# Fitting an antibody to a charged sheet

How does an antibody grip a surface that mixes greasy side chains with charges of both signs? At this site, β-strands and loops place tryptophan and valine among threonines, arginines and acidic residues. Covering nonpolar surface generally pays, but taking water away from a charge is costly unless a partner replaces it.

The target is a carboxypeptidase regulatory-like domain-containing protein from Amycolatopsis, and the binder is an antibody Fv. All structures and binding effects here are computed, not measured.

Target sequence: MLFALEPADPDIEVLKACGYREPAVARGDERTRSITFEGASRTVVLTVTPTSGGLVRVDGWLTPPAALPVELRTPDGPVATSSDERGRFAFDQVGRGTVQLVVRDNGTTLTPSIVV

Starting antibody: VH: EVQLQQSGPELVKPGASVKISCKASGYDFTEYTMNWVKQSPEKSLEWIGEMLTIAGMVTYNQNFKAKATLTVDQSSSTAYMQLKSLTSEDSAVYYCARSAPHGRDDSYHAMDVWGTGTTVTVSS VL: DIQMTQSPASLSASVGATVTITCRTSENIKNKLAWYQQRQGKSPQLLVYAASNLADGVPSRFSGSGSGTQYSLKINSLQSEDVARYYCQHYYSIPTTFGGGTQLEIK

In silico complex, binder last:
Amino acid sequence: MLFALEPADPDIEVLKACGYREPAVARGDERTRSITFEGASRTVVLTVTPTSGGLVRVDGWLTPPAALPVELRTPDGPVATSSDERGRFAFDQVGRGTVQLVVRDNGTTLTPSIVV
Amino acid sequence: EVQLQQSGPELVKPGASVKISCKASGYDFTEYTMNWVKQSPEKSLEWIGEMLTIAGMVTYNQNFKAKATLTVDQSSSTAYMQLKSLTSEDSAVYYCARSAPHGRDDSYHAMDVWGTGTTVTVSS
Amino acid sequence: DIQMTQSPASLSASVGATVTITCRTSENIKNKLAWYQQRQGKSPQLLVYAASNLADGVPSRFSGSGSGTQYSLKINSLQSEDVARYYCQHYYSIPTTFGGGTQLEIK
Repeated sequence: MLFALEPADPDIEVLKACGYREPAVARGDERTRSITFEGASRTVVLTVTPTSGGLVRVDGWLTPPAALPVELRTPDGPVATSSDERGRFAFDQVGRGTVQLVVRDNGTTLTPSIVV
Repeated sequence: EVQLQQSGPELVKPGASVKISCKASGYDFTEYTMNWVKQSPEKSLEWIGEMLTIAGMVTYNQNFKAKATLTVDQSSSTAYMQLKSLTSEDSAVYYCARSAPHGRDDSYHAMDVWGTGTTVTVSS
Repeated sequence: DIQMTQSPASLSASVGATVTITCRTSENIKNKLAWYQQRQGKSPQLLVYAASNLADGVPSRFSGSGSGTQYSLKINSLQSEDVARYYCQHYYSIPTTFGGGTQLEIK
């Protein structure tokens, strides 16, 4: 009896961080920062903006543009939304800590975990 | 006061290239996207593309992908558009226009501030 | 690409009149619609976003309405400074597209 080896999961793409940017600020306010993630078929930009109460807002930009389900895995559990037809999405009031974005198309696209 | 100041008019020959600048002031340049729009008598207003200024990432209208190159200099709060291989059909007024990056309302894609416009005339 | 059909192409009305400009779309744009005013020799200015919300500083005599594939811009109590070209635009999908414009004149 031969064991069938499961092929590598072709439906999962793990993006790689390839850019990080923190814009200059004239004084001590915490800044909006961006992280760019790239893969073979898709690029994602996340921006992290501090908000009141020690929380952040996470905004996202998908290219190629598409309206897709998106989920942010957070220390407080997953939060789900959808990108619009221009590939834009947002998560309000995200707790600080380690997060991971999940984009669902016919397969699954993951970012590495990042700290917000 | 929010302003988008564009470079002055250009008179160019067919086949040349031109680079138009759009200098932003009065707001945080990296918190908005920058759009470019062509205004011509034949086709009125056409969207060329948008720049996510914080990341330098561009989404093009497919019709302009071979014609236009959008770039940004974040340190000077300036967006640029280069048009190449110019023909008389490229004669137009070109605008930069910002749109809100996102928001709790639906305005985040509307172009709330427009540049001063740059007239490009291709002599043939 | 979503087609944006504005009507009328031009109109003329007296000061104090009420005018309506319409914009039809080739598919449902889910109220992702803006109206712009462009005065002669000037850059466009945002009047309305999300079909019905006035942009900051726009006089209340302007109003936007509609849904789905049919939208309108209404100008009450027309003023002489309202002479301009008016454009609708969807921002629902890529590419974003504009209507052909409506030239408004005073009789």

Numbering is sequential along each chain. Antibody residues are marked heavy or light, and all others belong to the target. Each mutant is made from and compared with the incumbent, the best design so far.

## 1. Heavy Met57Phe

What does heavy Met57Phe do in CDR-H2? The modelled interaction gets much weaker. Methionine lies against target Val45, Trp61 and Thr63, whereas the mutant has no reliable bound arrangement. A rigid phenyl ring may fit poorly where a flexible chain can adapt, so methionine stays.

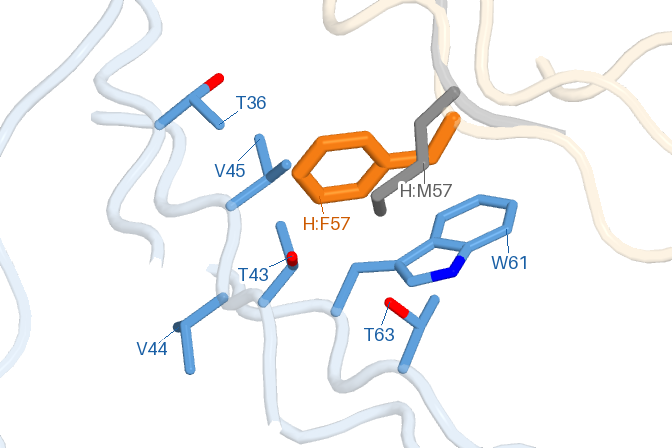
Heavy Met57Phe, overlaid on the incumbent's pose, with the old side chain gray, the new one orange and target residues, including Val45, Trp61 and Thr63, blue. Only one of the repeated predictions is pictured each time, with dashes for its possible hydrogen bonds; some don't hold up in repeat predictions, and the text doesn't count them.

## 2. Heavy Thr33Ile/Leu52Pro and light Tyr91Leu

How does heavy Thr33Ile/Leu52Pro fare with light Tyr91Leu? The combination is computed to be highly unfavorable and is dropped. In the incumbent, heavy Thr33 in CDR-H1 meets target Trp61, heavy Leu52 in CDR-H2 covers Val45 and Trp61, and light Tyr91 in CDR-L3 grazes Arg86. The mutant cannot be placed with confidence. Proline might distort its loop, but the mutations cannot be judged separately.

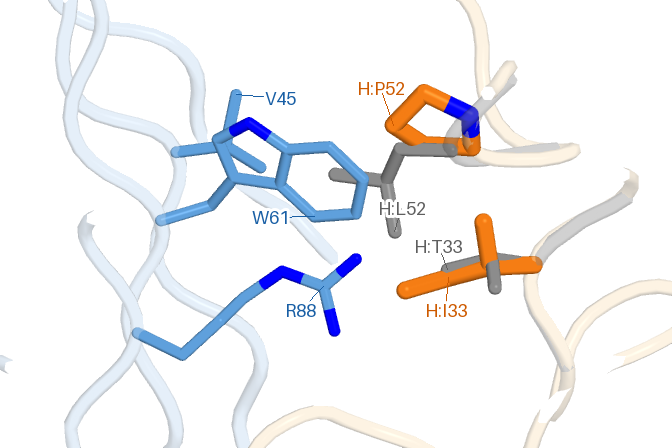
Heavy Thr33Ile/Leu52Pro, overlaid on the incumbent's pose, near target Val45, Trp61 and Arg88.

## 3. Light Tyr92Asn

What follows when light Tyr92Asn swaps a CDR-L3 ring for an amide? Predicted binding is about the same, and the incumbent stays. Tyrosine rests on target Glu85, while asparagine only brushes Glu85 and Arg86. New contacts elsewhere may compensate: light Lys30 forms a salt bridge with Glu85, and heavy His102 reaches Phe89 and Ala90.

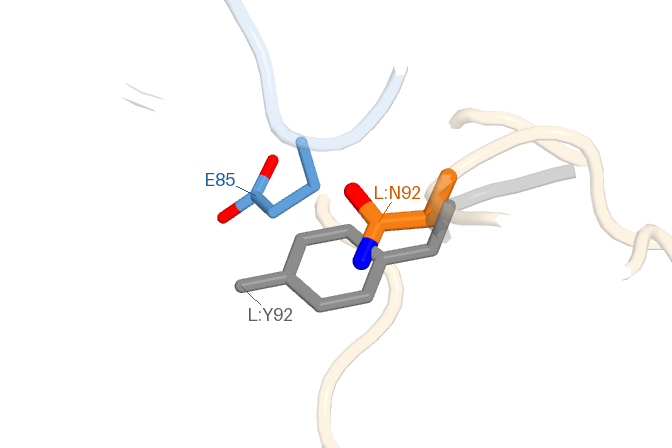
Light Tyr92Asn beside target Glu85.

## 4. Heavy Gly103Val

What comes of adding a side chain to CDR-H3 with heavy Gly103Val? The modelled interaction gets stronger, making this mutant the incumbent. Glycine has no lasting contact, but valine settles against target Arg88, Phe89 and Ala90. It probably buries nonpolar surface along this strand and may also stiffen the loop.

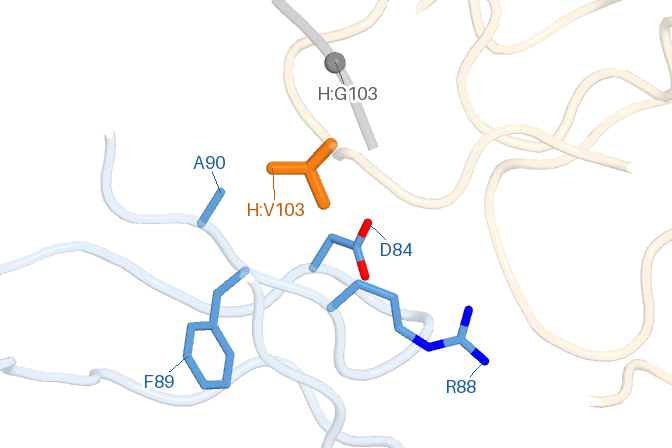
Heavy Gly103Val near target Arg88, Phe89 and Ala90, with the earlier antibody overlaid on the new pose.

## 5. Heavy Ile54Val/His102Tyr/Arg104Val

How does the site respond to heavy Ile54Val/His102Tyr/Arg104Val? Predicted binding weakens sharply, and none of these mutations is kept. In the incumbent, heavy Ile54 in CDR-H2 covers target Thr32, Arg33, Ser34 and Thr47. In CDR-H3, heavy His102 hydrogen-bonds to Arg57 and Asp59, and heavy Arg104 pairs with Asp92. The mutant finds no dependable pose, perhaps because packing and polar contacts are disturbed together.

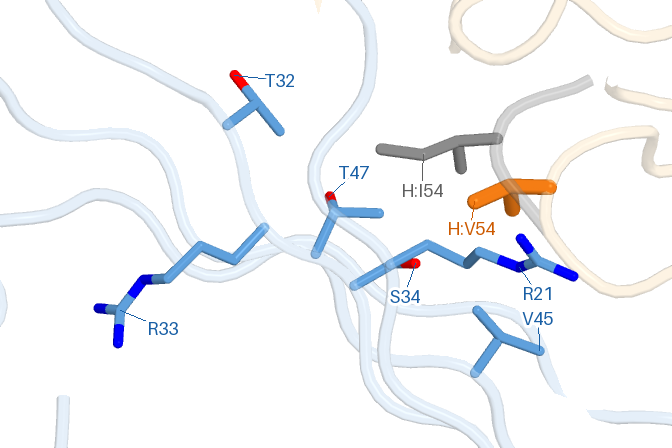
The heavy Ile54Val mutation of this mutant near target Thr32, Ser34 and Thr47.

## 6. Heavy Ile54Val

What about heavy Ile54Val alone? It is computed to be unfavorable, though less so than the combination. Isoleucine spans target Thr32, Arg33, Ser34 and Thr47, while valine, a carbon shorter, retains only Ser34. Reach appears to matter, and isoleucine stays.

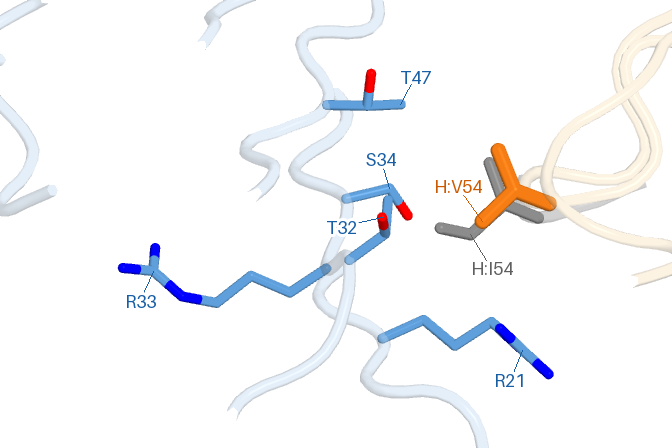
Heavy Ile54Val with target Thr32, Arg33, Ser34 and Thr47.

## 7. Heavy Leu52Phe

What happens when heavy Leu52Phe brings a ring into CDR-H2? The modelled interaction becomes far weaker, so leucine remains. It fits against target Val45 and Trp61, whereas phenylalanine yields no trustworthy placement. Both are hydrophobic, which suggests a problem of size or shape.

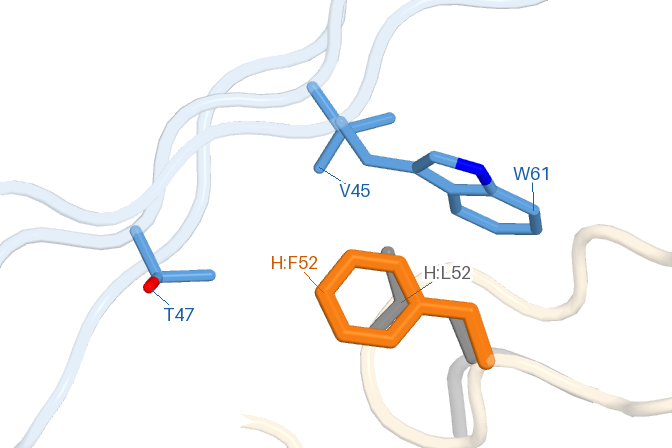
Heavy Leu52Phe beside target Val45, Thr47 and Trp61.

## 8. Heavy Ile54Thr

How does a hydroxyl group fare in heavy Ile54Thr? This mutation is computed to be very unfavorable and is discarded. A backbone hydrogen bond with target Ser34 replaces isoleucine's broad packing. Threonine is about the size of valine yet does worse, so this position seems to need nonpolar character as well as reach.

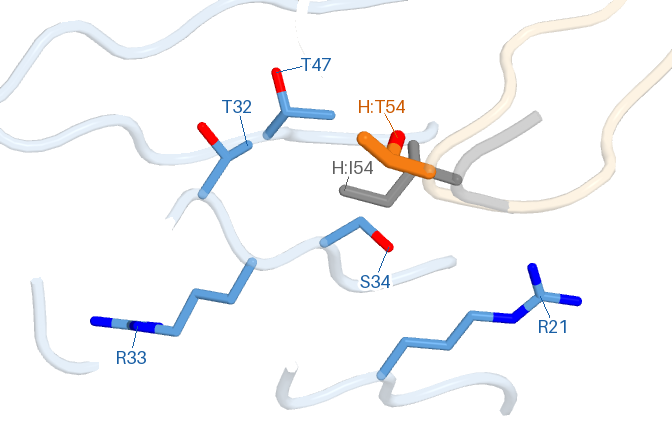
Heavy Ile54Thr among target Thr32, Arg33, Ser34 and Thr47.

## 9. Light Ile94Gln

What is the effect of light Ile94Gln in CDR-L3? Predicted binding falls steeply, and isoleucine is retained. It lies against target Pro65 and Arg86, while glutamine keeps only Arg86. A polar amide is probably a poor substitute for hydrocarbon beside the proline ring.

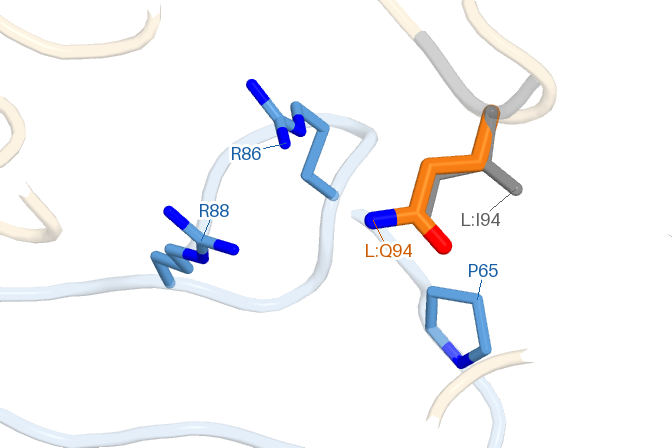
Light Ile94Gln near target Pro65, Arg86 and Arg88.

## 10. Heavy Pro101Tyr

Where does heavy Pro101Tyr, in CDR-H3, take the design? It is computed to be favorable and joins the incumbent. Proline contacts target Trp61, and tyrosine keeps that contact while extending to Thr47. The larger ring may cover more of the sheet, although freeing the backbone from proline could also contribute.

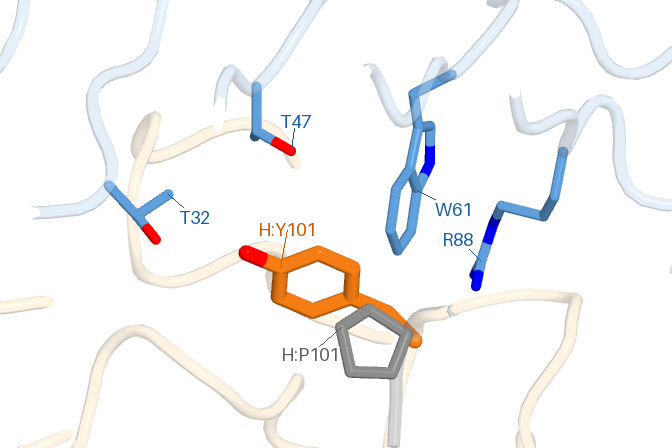
Heavy Pro101Tyr with target Thr47 and Trp61.

## 11. Heavy Glu50Arg

What does reversing a CDR-H2 charge with heavy Glu50Arg do? It greatly weakens the modelled interaction, so glutamate stays. The acid forms salt bridges with target Arg86 and Arg88, and the mutant has no convincing bound pose. Attraction has most likely turned into repulsion.

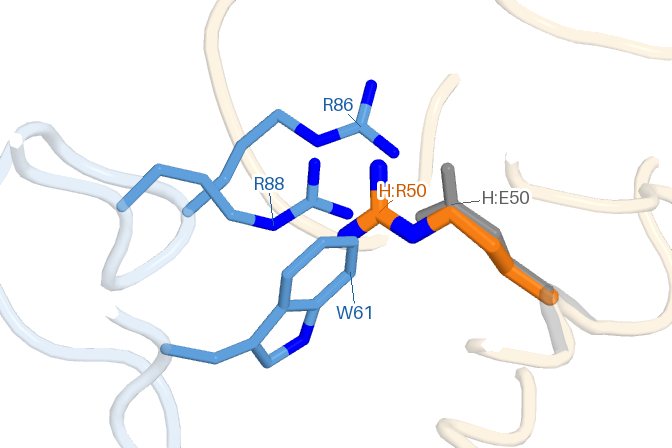
Heavy Glu50Arg, overlaid on the incumbent's pose, near target Trp61, Arg86 and Arg88.

## 12. Heavy Leu52Ile/Gly56Ser/Tyr101Asn

How does heavy Leu52Ile/Gly56Ser/Tyr101Asn compare? Its predicted binding is much weaker, and it is set aside. Heavy Ile52 keeps target Trp61 but trades Val45 for Arg88, and heavy Asn101 keeps Trp61 but loses Thr47. Heavy Ser56, like the glycine before it, only skims Arg21. A hydrogen bond from heavy Glu31 to Thr32 also disappears. Poorer coverage of the sheet is a plausible cause, but no one mutation can be blamed.

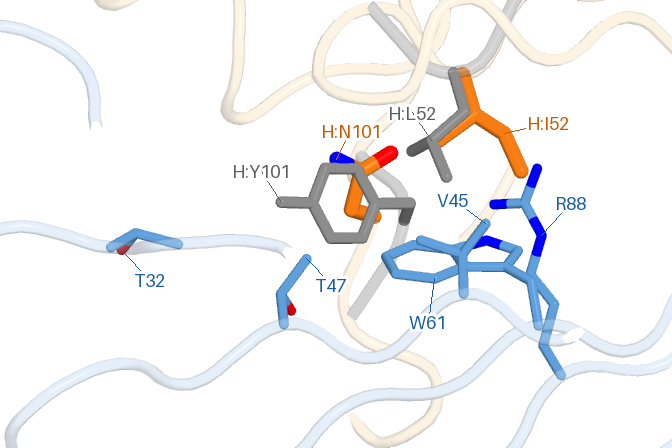
Heavy Leu52Ile/Tyr101Asn near target Val45, Thr47, Trp61 and Arg88.

## 13. Heavy Asp105Glu

What happens when heavy Asp105Glu lengthens an acid in CDR-H3? The modelled interaction gets weaker, and aspartate stays. Neither residue holds a stable contact with the target, so direct contacts do not explain this. Heavy Tyr108 does lose its hydrogen bond to target Asp84, hinting at an indirect effect through the loop.

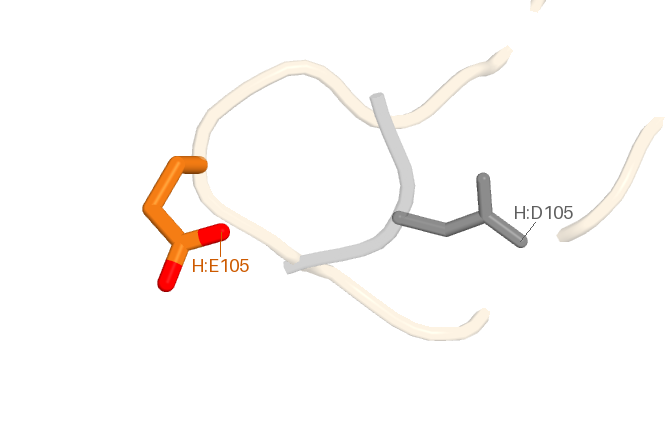
Heavy Asp105Glu, with the earlier antibody overlaid on the new pose and no target residue near enough to draw.

## 14. Heavy His102Arg/His109Asn and light Thr96Asp

What results from heavy His102Arg/His109Asn in CDR-H3 with light Thr96Asp in CDR-L3? Together they are computed to be favorable, and this mutant becomes the incumbent.

Light Asp96 forms a salt bridge with target Arg86, which threonine hardly reaches. Heavy Arg102 exchanges histidine's hydrogen bonds to Arg57 and Asp59 for bonds to Thr32 and Thr49 and a salt bridge with Asp59, though it sits near the like charge of Arg57. Heavy Asn109 stays against Arg86 but gives up histidine's hydrogen bond to Arg88. The new charge pairs plausibly outweigh these costs, but the credit belongs to the set.

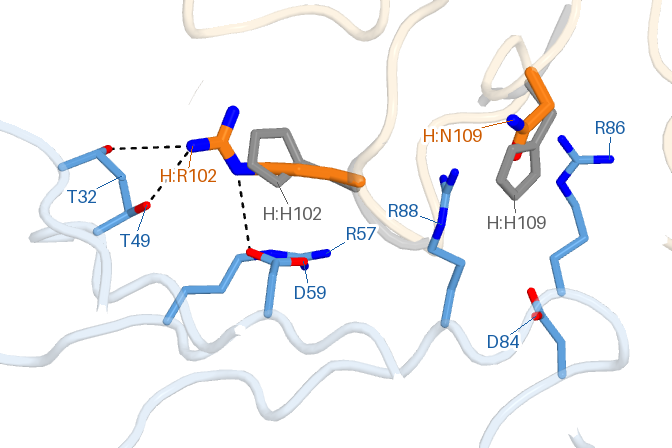
Heavy His102Arg/His109Asn with target Thr32, Thr49, Arg57, Asp59, Arg86 and Arg88.

## 15. Heavy Arg102Phe/Asn109Asp and light Tyr92Gly

And heavy Arg102Phe/Asn109Asp with light Tyr92Gly? The modelled interaction is far weaker, leaving the incumbent in place. Heavy Asp109 gains salt bridges with target Arg86 and Arg88, and light Lys32 gains one with Asp84. However, heavy Phe102 rests on Asp59 without arginine's polar bonds, and light Gly92 gives up most of the contact with Glu85. Covering an acid with a nonpolar ring may cost more than the new pairs return, though that effect is not isolated.

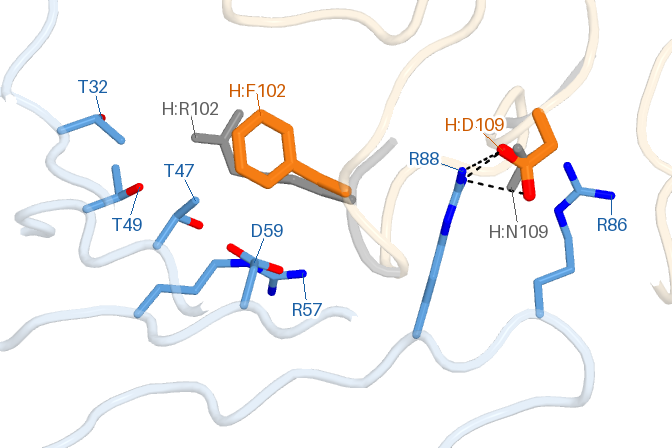
Heavy Arg102Phe/Asn109Asp near target Asp59, Arg86 and Arg88.

## 16. Heavy Met57His

How does heavy Met57His behave in CDR-H2? Predicted binding is essentially unchanged, so methionine remains. Histidine keeps target Thr43 and Val45, loses Trp61, and gains packing and a hydrogen bond at Thr63. Rings are evidently not excluded here, and this smaller, polar one may fit where phenylalanine does not.

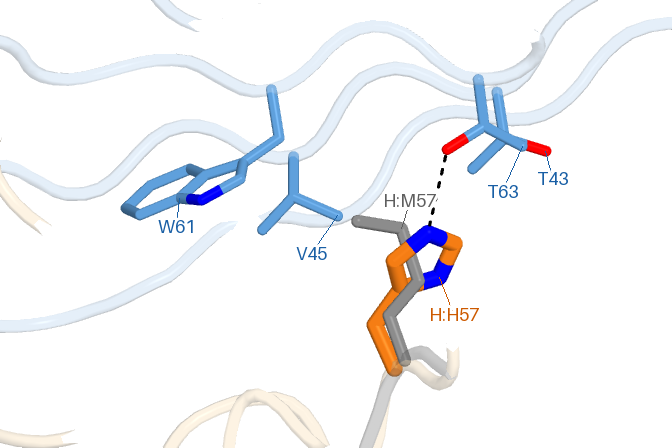
Heavy Met57His with target Thr43, Val45, Trp61 and Thr63.

## 17. Heavy Tyr101Pro/Arg104Gly and light Asp96Val

What does heavy Tyr101Pro/Arg104Gly do alongside light Asp96Val? The set is computed to be strongly unfavorable and is not kept. Heavy Pro101 presses on target Trp61, which tyrosine by now only grazes, but heavy Gly104 and light Val96 lose the salt bridges to Asp92 and Arg86, respectively. The antibody shifts, and heavy Arg102 loses its bonds to Thr32 and Asp59. The charge pairs may jointly hold the orientation.

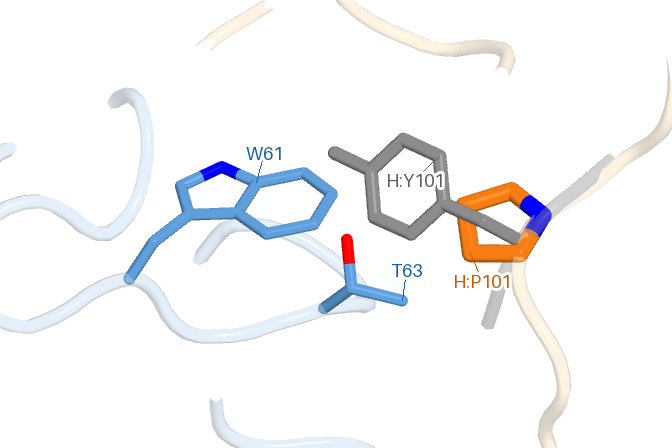
Heavy Tyr101Pro near target Trp61 and Thr63, with the earlier antibody overlaid on the new pose.

## What the predictions favor

The best design is mutant 14, which carries heavy Pro101Tyr/His102Arg/Gly103Val/His109Asn and light Thr96Asp. Its interface is modelled with confidence, and its predicted binding is much stronger than that of the starting antibody.

Final antibody: VH: EVQLQQSGPELVKPGASVKISCKASGYDFTEYTMNWVKQSPEKSLEWIGEMLTIAGMVTYNQNFKAKATLTVDQSSSTAYMQLKSLTSEDSAVYYCARSAYRVRDDSYNAMDVWGTGTTVTVSS VL: DIQMTQSPASLSASVGATVTITCRTSENIKNKLAWYQQRQGKSPQLLVYAASNLADGVPSRFSGSGSGTQYSLKINSLQSEDVARYYCQHYYSIPDTFGGGTQLEIK

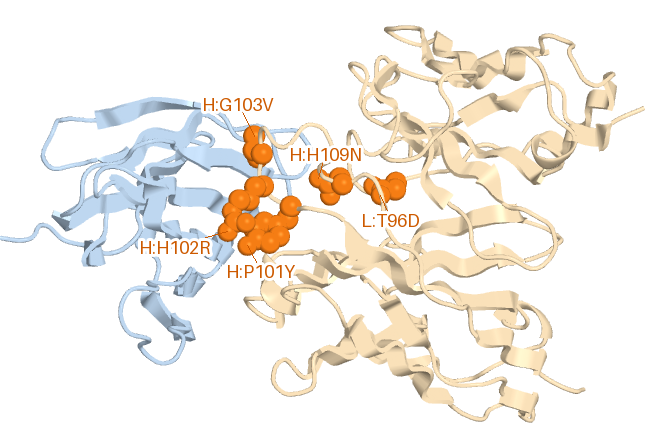
The final complex, with the target pale blue, the antibody pale orange and side chains that differ from the start as orange spheres.

Over the strands, the predictions favor well-fitted nonpolar side chains: heavy Leu52 on target Val45 and Trp61, heavy Ile54 across Thr32, Ser34 and Thr47, and heavy Val103 along Arg88 to Ala90. Light Ile94 does similar work at the loop residues Pro65 and Arg86. Tyrosine is preferred to proline at heavy 101, while heavy 57 accepts methionine or histidine and light 92 tolerates asparagine.

Around this packing, they favor complementary charges. Heavy Glu50 faces target Arg86 and Arg88, light Asp96 also meets Arg86, and heavy Arg102 and heavy Arg104 pair with Asp59 and Asp92, respectively. Of these positions, only heavy 50 is tested alone.

The predictions argue against phenylalanine at heavy 52 or 57, a shorter or polar residue at heavy 54, glutamine at light 94, a positive charge at heavy 50 and a longer acid at heavy 105. In these models, a new hydrogen bond or salt bridge is no assurance of stronger binding when existing packing or charge pairs are lost along the way.